Client: Which surface of the target does this antibody cover?

Consultant: The target is a STAS domain-containing protein from Dietzia, and the antibody Fv lies across its strands and neighbouring loops, a surface mixing charged and hydrophobic side chains. All structures and outcomes here are computed, so each verdict reflects a prediction rather than an experiment.

Client: Here are the sequences, numbered sequentially along each chain.

Target: MKHSLHVLIRVGSHPGPVRVEAEGCLTAASATDLIRIIDHGARLDGCSRVWVDLFSLDHMDLSGVAALKDHARRHQAVAPHLPRLEIFAPTMPRPCDAAVCVHPFAGTDFSVAAVTR

Starting antibody: VH: EVQLQESGPSLVKPSQTLSLTCSVTGDSITNHRWSWIRKFPGNKLEYMGYIFPDGDTNYHPSLKSRISITRDTSKNQHYLQLSSVTTEDTATYYCANLNAKYWGEGTLVTVSA VL: DIVLTQSPATLSVTPGDSVSLSCRASQSVSNRLHWYQQKSHESPRLLIKYASTSESGIPSRFSGSGSGTDFTLSINSVETEDFGMYFCQQSLVEPYTFGGGTKLEIK

Predicted structure:
Amino acid sequence: MKHSLHVLIRVGSHPGPVRVEAEGCLTAASATDLIRIIDHGARLDGCSRVWVDLFSLDHMDLSGVAALKDHARRHQAVAPHLPRLEIFAPTMPRPCDAAVCVHPFAGTDFSVAAVTR
Amino acid sequence: EVQLQESGPSLVKPSQTLSLTCSVTGDSITNHRWSWIRKFPGNKLEYMGYIFPDGDTNYHPSLKSRISITRDTSKNQHYLQLSSVTTEDTATYYCANLNAKYWGEGTLVTVSA
Amino acid sequence: DIVLTQSPATLSVTPGDSVSLSCRASQSVSNRLHWYQQKSHESPRLLIKYASTSESGIPSRFSGSGSGTDFTLSINSVETEDFGMYFCQQSLVEPYTFGGGTKLEIK
Repeated sequence: MKHSLHVLIRVGSHPGPVRVEAEGCLTAASATDLIRIIDHGARLDGCSRVWVDLFSLDHMDLSGVAALKDHARRHQAVAPHLPRLEIFAPTMPRPCDAAVCVHPFAGTDFSVAAVTR
Repeated sequence: EVQLQESGPSLVKPSQTLSLTCSVTGDSITNHRWSWIRKFPGNKLEYMGYIFPDGDTNYHPSLKSRISITRDTSKNQHYLQLSSVTTEDTATYYCANLNAKYWGEGTLVTVSA
Repeated sequence: DIVLTQSPATLSVTPGDSVSLSCRASQSVSNRLHWYQQKSHESPRLLIKYASTSESGIPSRFSGSGSGTDFTLSINSVETEDFGMYFCQQSLVEPYTFGGGTKLEIK
């Protein structure tokens, strides 16, 4: 069974948060891809902060979540003038089932959409 | 595992407020984003809205003036309120998580004098 | 709002037939198109997510394809438990929208 990461950046029509919505599997490997996408979102015009929404993930490893939180902390410390990165995650991560998730990560896709909220 | 159950009145009079509760078991509601979806007679589905992790909401534009989605983390419940109902609001109402993996059983609400 | 047009509205088949259900979007939804099954007196069930990824526990006879505006749900060798309604739903542009559905019924 293949595991993948799907990411959507939602951009508002006025200054406000850019939402980065992740679905699928978050591992240490896919976290690298997600971090690049988060940094791209932080540079979009009108971005006042970045909301990273992990509530739609099927699975997440502690190492993947830790990598994201470490990145957000480091980003805030070294570049406080850039938009804040806020990580919204479930309180108890759901790691991949060992019987299912021993296979290689199948890849990440990513899209950008306007928010009409 | 995660289970959802809608509850509330099955009959509401026109101009009243429809109020429904979604009770969640098997996980904390803070671990998911929650939505309400309704199915009209004739099999037409409408995604009514959902609640964000910080408590902010996103509503269907046609419902924006009448809808409220809220939650109570201490009761592990989230709620739908729809004000000023008409017979056109007669539908089966479902609660679901955002990616629609988990659904409640649905509850039929009839709006009739 | 993105309109999802499903065709045909009704599809009458004999068990064992293979069928394809169509969903066409009024504008591109990338791969953010999902398929649901709803049998009589049941809640909807997610079958296919992101155009082609099967949800856990879904029989292998169900598959999805397409991207952008044109999407297909395929059922290889329809079984008696497959009869019911099938809906597509997009999650790219808010408000999220559903198609009008295809009824799969016994011939």

What contacts does it start with?

Consultant: Heavy R33 forms salt bridges with target E21 and D53, while light E94 and Y96 engage target R10. Heavy P53 rests against target F55 and F88, light Y50 meets target H6 and E23, and light K49 pairs with target D58. Each mutant is compared with the parent sequence, meaning the best design so far.

Client: What happens with heavy D56Y and light S91W?

Consultant: A large loss is predicted, with no reliable pose. In the parent sequence, heavy D56 has no stable contact, and the backbone of light S91 hydrogen-bonds to target R10. A bulky tryptophan may crowd that spot, though either replacement could be responsible.

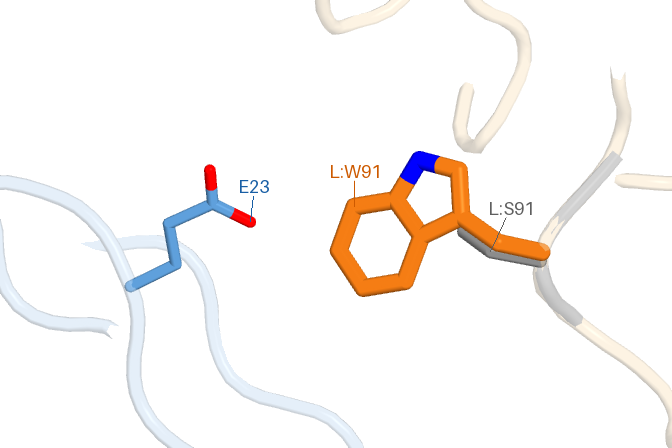
Light S91W is shown with target E23, with the old side chain gray, the new one orange and target residues blue, as in every close-up. Here and below, any dashes link polar atoms that lie close in one sampled model; a bond that most other predictions lack is treated as absent in the text.

Client: How about light R32S/Y50F?

Consultant: This mutant is predicted to impair binding, and its placement is uncertain. Light R32 normally lies against target L8 and bonds to the backbone of target V7, while light Y50 hydrogen-bonds to target E23. Serine's short reach and phenylalanine's missing hydroxyl are both plausible costs.

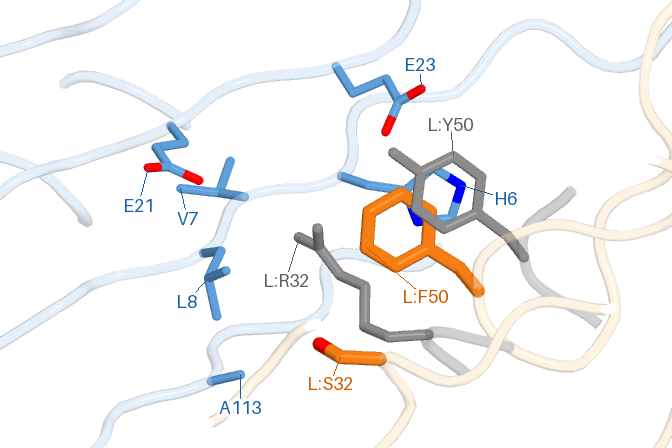
Light R32S/Y50F appears with target H6, V7, L8 and E23.

Client: And heavy F52Y with light E94D?

Consultant: That is a predicted gain, and it becomes the parent sequence. Where heavy F52 leans on target R19, tyrosine hydrogen-bonds to target R10 and E21. Light D94 keeps the salt bridge to target R10 without glutamate's close approach to the like-charged target E21. Heavy Y50 also gains a bond to target R10, and heavy D54 a salt bridge to target R19, although some backbone hydrogen bonds involving the light chain disappear. The added hydroxyl, reduced repulsion or both may account for the gain.

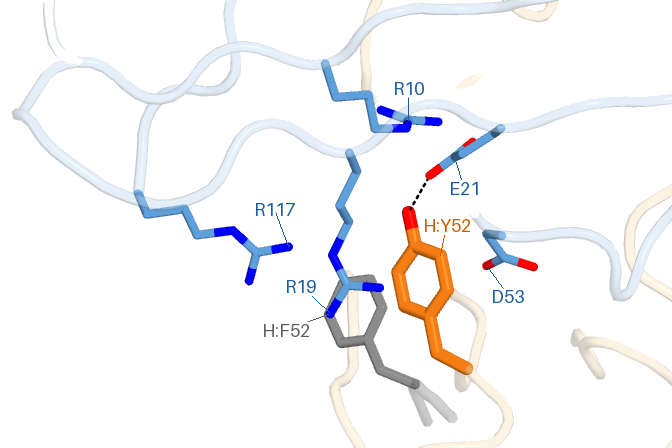
Heavy F52Y is shown with target R10, R19 and E21.

Client: What does heavy D27L with light Y50N do?

Consultant: It is predicted to be damaging. Leucine gives up heavy D27's salt bridge to target R94. Light N50 still hydrogen-bonds to target E23 but lacks the ring's packing against target H6 and E23, so lost charge pairing and lost packing could each contribute.

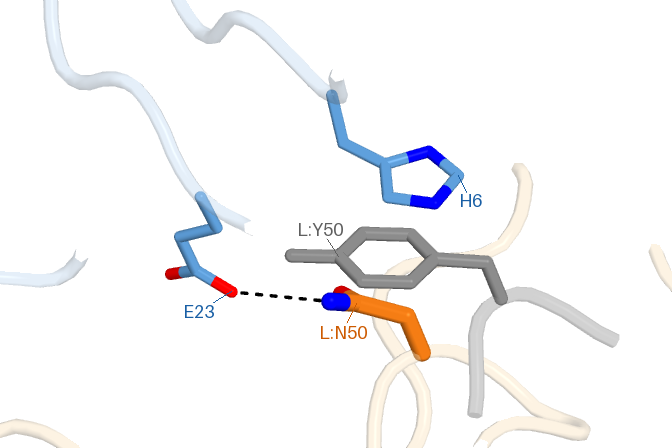
Light Y50N appears with target H6 and E23.

Client: What about heavy Y50V/P53L?

Consultant: The prediction is a loss. Heavy L53 extends its packing from target F55 to F88, but heavy V50 cannot keep the hydrogen bond to target R10, and heavy Y52 loses its bond to target E21. The polar losses may outweigh the extra hydrophobic contact.

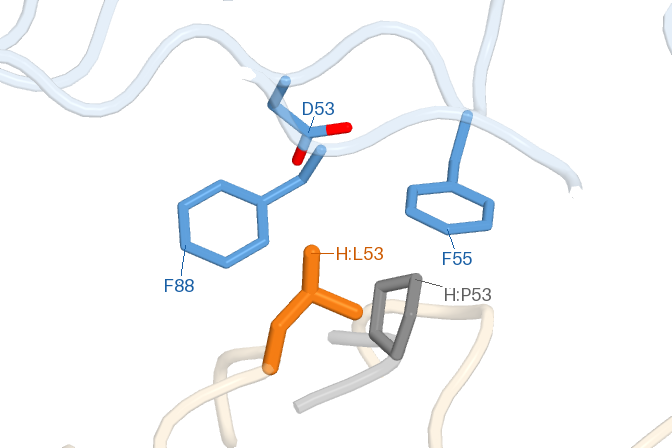
Heavy P53L is drawn with target D53, F55 and F88.

Client: How does heavy R33S/N99K fare?

Consultant: Binding is predicted to be impaired. Heavy R33 bridges to target E21 and D53 and hydrogen-bonds to target S56, whereas serine only grazes target D53. Heavy K99 settles against target E23 and S56 without a salt bridge, so a positive charge there apparently cannot stand in for the arginine.

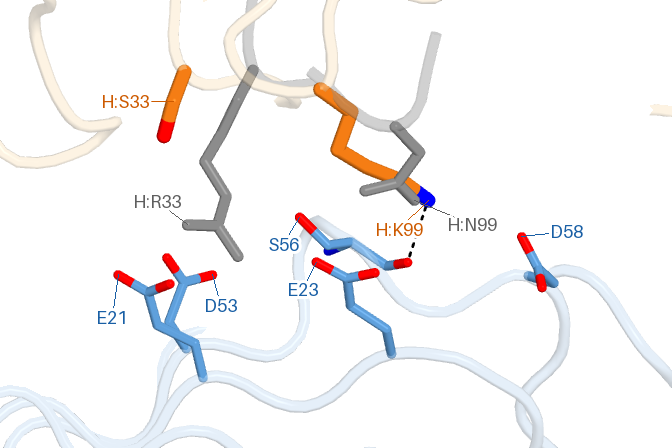
Heavy R33S/N99K appears with target E21, E23, D53 and S56.

Client: And heavy Y52D with light S30F?

Consultant: These are predicted to be severely damaging, and no dependable pose emerges. Light S30 scarcely meets target S111, while heavy Y52 bonds to target R10 and E21. Aspartate could fall short of those partners and repel the glutamate, but the new phenylalanine may also interfere.

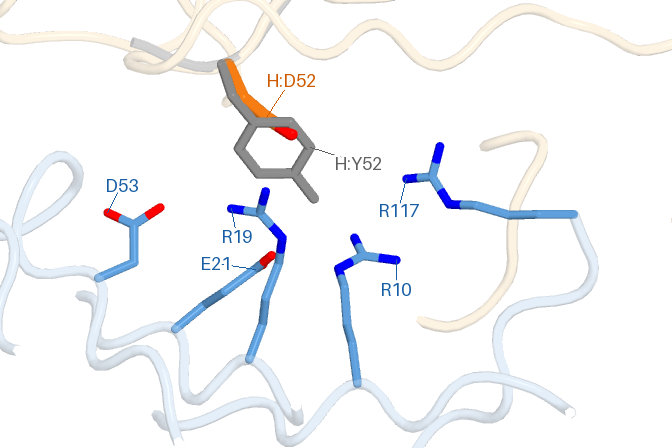
Heavy Y52D is laid onto the earlier design's pose, with target R10, R19 and E21.

Client: What comes of heavy N31Q/P53F?

Consultant: The pair is predicted to improve binding and is carried forward. Heavy Q31 stays against target P90 and adds a hydrogen bond to the backbone of target T91. Heavy F53 spreads over target D53, F55 and F88, where the parent's proline meets only F55. Longer reach and a ring against an aromatic patch plausibly outweigh the salt bridges lost between heavy D27 and target R94 and between heavy D56 and target R117.

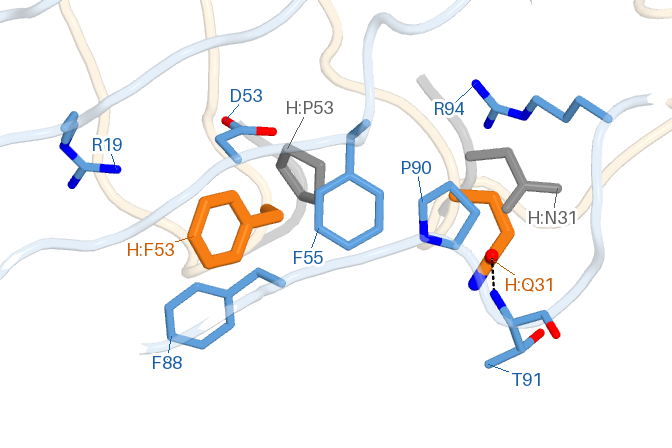
Heavy N31Q/P53F is shown with target F55, F88, P90 and T91.

Client: What about heavy F53T with light R32M?

Consultant: That brings a large predicted loss, without a trustworthy pose. Threonine offers much less surface for target F55 and F88, and methionine cannot form the salt bridge that light R32 now makes with target E23. Weakening both sites together may be the problem.

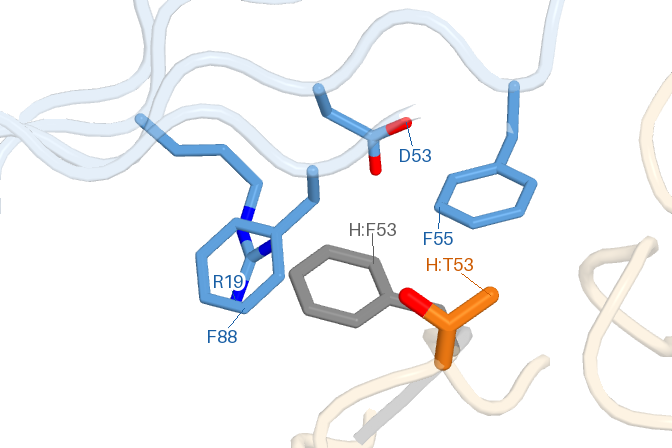
Heavy F53T appears with target D53, F55 and F88.

Client: How about light Y50L/D94W?

Consultant: It is predicted to impair binding. Light L50 preserves packing against target H6 and E23 but drops the hydrogen bond. Light W94 trades the salt bridge to target R10 for a glancing contact with target T116, and heavy Y50 and Y52 lose their bonds to that arginine too. Disruption of this polar network is a likely cause.

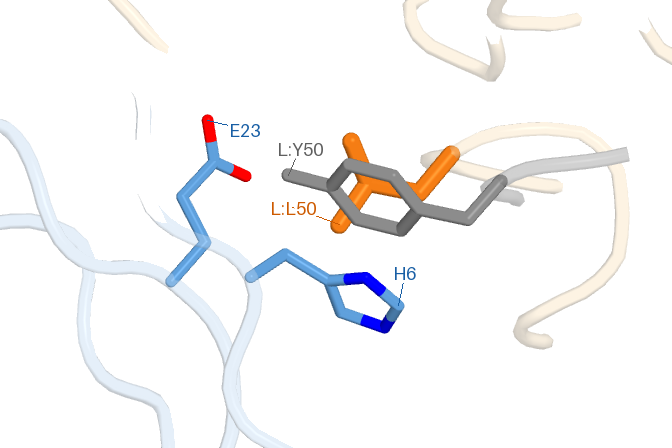
Light Y50L is drawn with target H6 and E23.

Client: And heavy Y52D with light S52Q?

Consultant: The predicted loss is large. The pose shifts, with heavy D52 pairing with target R19 and lying against target W51 instead of bonding to target R10 and E21. Light S52 has only a faint contact with target K2 to lose. Both mutants containing heavy Y52D fare very poorly, which casts suspicion on it without isolating it.

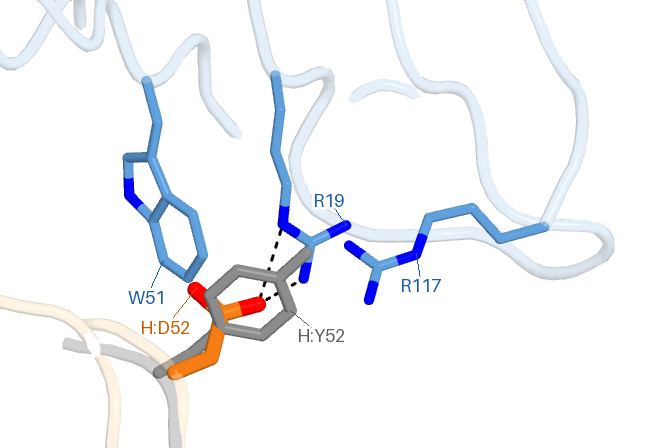
Heavy Y52D appears with target R19, W51 and R117, the old binder laid onto the new pose.

Client: What does heavy H32F/F53P do?

Consultant: It is predicted to be tolerated, with little change, so the parent sequence stays. Proline keeps only the contact with target F55, while heavy F32 packs against target R94, where histidine merely brushes target F55. Either that compensates, or the ring at heavy 53 matters less than its contacts suggest.

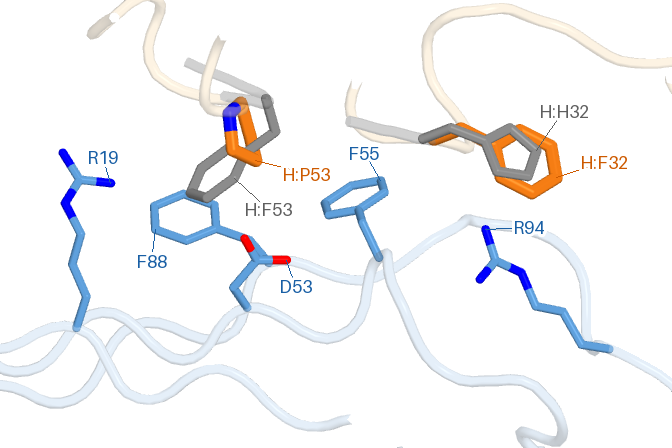
Heavy H32F/F53P is shown with target F55, F88 and R94.

Client: What about heavy H32G with light R32F?

Consultant: Predicted binding is essentially unchanged, and the mutant is not adopted. Heavy G32, like histidine, hardly meets target F55. Light F32 loses the salt bridge to target E23 but covers target L8 and A113, so packing may substitute for charge here.

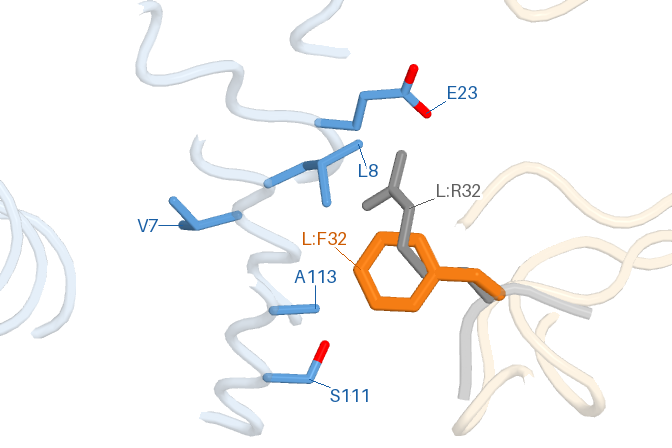
Light R32F appears with target L8, E23 and A113.

Client: How does heavy D56P with light S54N fare?

Consultant: This combination is predicted to be damaging. Heavy P56 exchanges a salt bridge to target R19 for packing against target W51 and F88, and light N54 loses a marginal contact with target M1. The antibody shifts, breaking the bonds from heavy Y50 and Y52 to target R10 and from heavy R33 to target E21, which probably costs more than the packing returns.

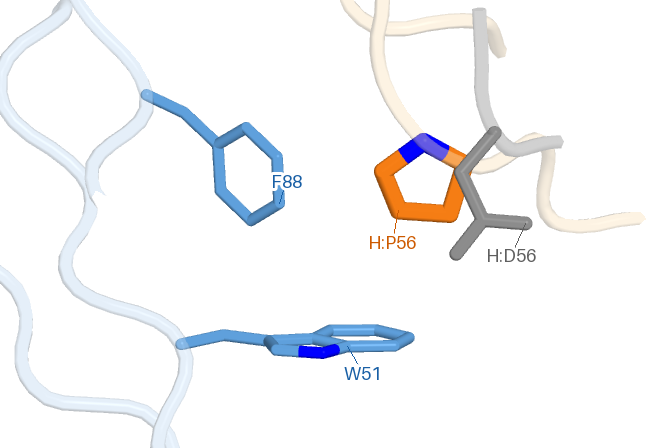
Heavy D56P is drawn with target W51 and F88, the old binder laid onto the new pose.

Client: And light R32D/L92Q?

Consultant: It is predicted to impair binding sharply, leaving the pose unresolved. Light L92 only skims target L8, S111 and A113. Light R32 pairs with target E23, so aspartate could turn attraction into repulsion while also giving up packing against target L8.

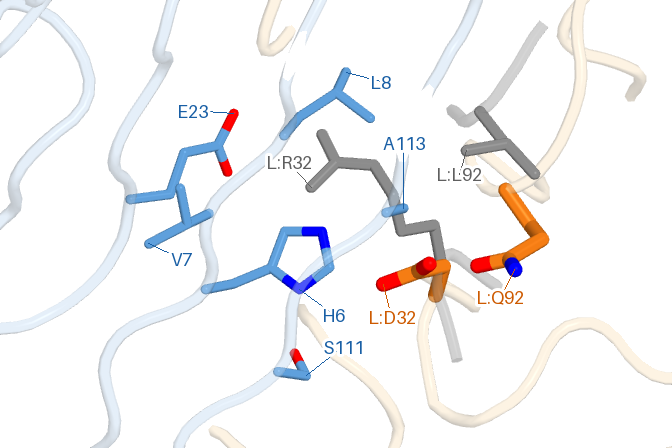
Light R32D/L92Q appears with target L8, E23, S111 and A113.

Client: What happens with heavy R33Y/F53W?

Consultant: A loss is predicted. Both new rings hydrogen-bond to target D53, and heavy W53 covers target W51, F55 and F88. However, heavy R33's salt bridges to target E21, E23 and D53 are gone. As with serine there, a neutral side chain seems a poor match for this acidic cluster.

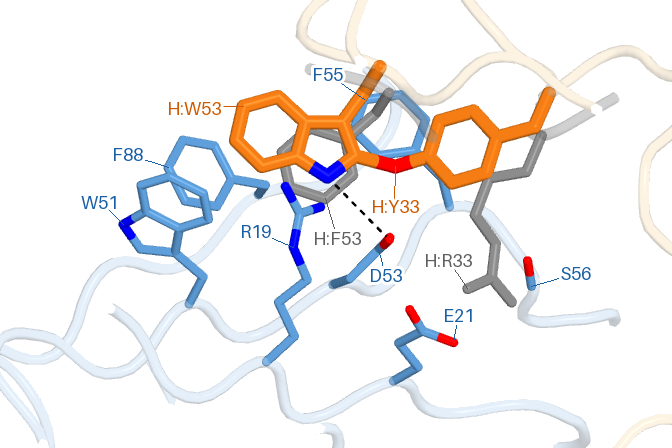
Heavy R33Y/F53W is shown with target E21, W51, D53, F55 and F88.

Client: How about light K49H/P95W?

Consultant: The result is a predicted loss. Light K49, a framework residue, forms a salt bridge with target D58, which the shorter, mostly neutral histidine hardly reaches. Light W95 gains contact with target T116 where proline has no lasting partner, but heavy Y50 and Y52 lose their bonds to target R10. Either polar disruption could matter.

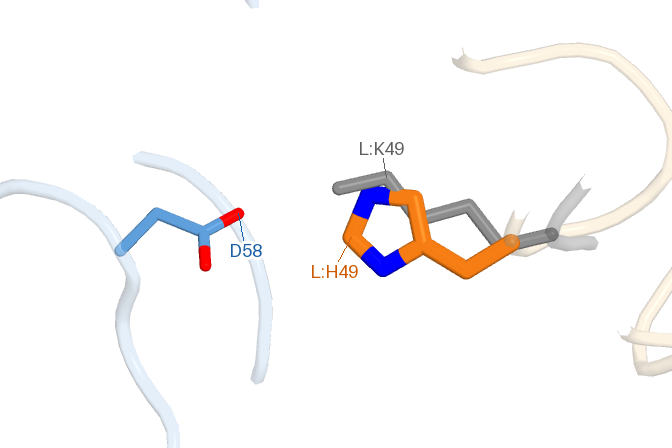
Light K49H appears with target D58.

Client: And heavy H32G with light S54N?

Consultant: Together they are predicted to be advantageous, and this becomes the parent sequence. Heavy G32 still only grazes target F55, and light N54 gives up a slight contact with target M1. Elsewhere, heavy Q31 gains a hydrogen bond to target T91, while light E55 approaches the like-charged target D58. Glycine may let its loop adjust, but the contacts do not clearly explain the gain.

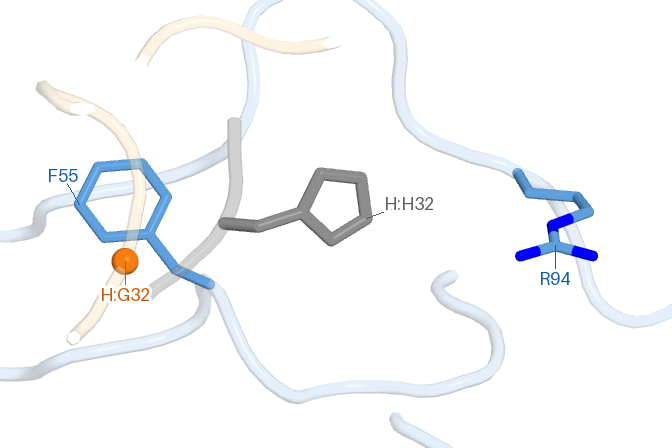
Heavy H32G is drawn with target F55 and R94.

Client: Which design comes out best overall?

Consultant: The one carrying heavy N31Q/H32G/F52Y/P53F and light S54N/E94D. It shows a large predicted gain over the start, with moderate confidence in the modelled interface.

Final antibody: VH: EVQLQESGPSLVKPSQTLSLTCSVTGDSITQGRWSWIRKFPGNKLEYMGYIYFDGDTNYHPSLKSRISITRDTSKNQHYLQLSSVTTEDTATYYCANLNAKYWGEGTLVTVSA VL: DIVLTQSPATLSVTPGDSVSLSCRASQSVSNRLHWYQQKSHESPRLLIKYASTNESGIPSRFSGSGSGTDFTLSINSVETEDFGMYFCQQSLVDPYTFGGGTKLEIK

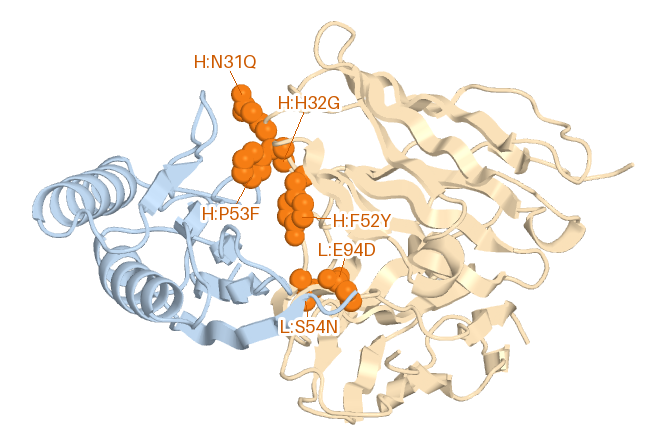
The whole final complex shows the target in pale blue and the binder in pale orange, with side chains that differ from the start as orange spheres.

Client: So what does this target want from a binder?

Consultant: Because replacements come in pairs, individual roles remain inferences. The predictions favor a polar network around target R10 and E21: tyrosines at heavy 50 and 52 and a short acid at light 94, alongside the unvaried light Y96. They also favor matched charges, with heavy R33 at the acidic cluster around target E21, light K49 at target D58, and heavy D54 and D56 at target R19.

Around that network, they favor phenylalanine at heavy 53 against target W51, F55 and F88, although proline is tolerated alongside heavy F32. Glutamine at heavy 31 reaches target T91, and heavy 32 needs no large side chain. Tyrosine at light 50 supplies both packing and a hydrogen bond at target H6 and E23, while light 32 accepts arginine or phenylalanine against target L8.

The predictions disfavor mutants with aspartate at heavy 52 or light 32, a neutral residue at heavy 33, or tryptophan at light 91, 94 or 95. Added packing is generally disfavored when it costs the bonds to target R10 and E21.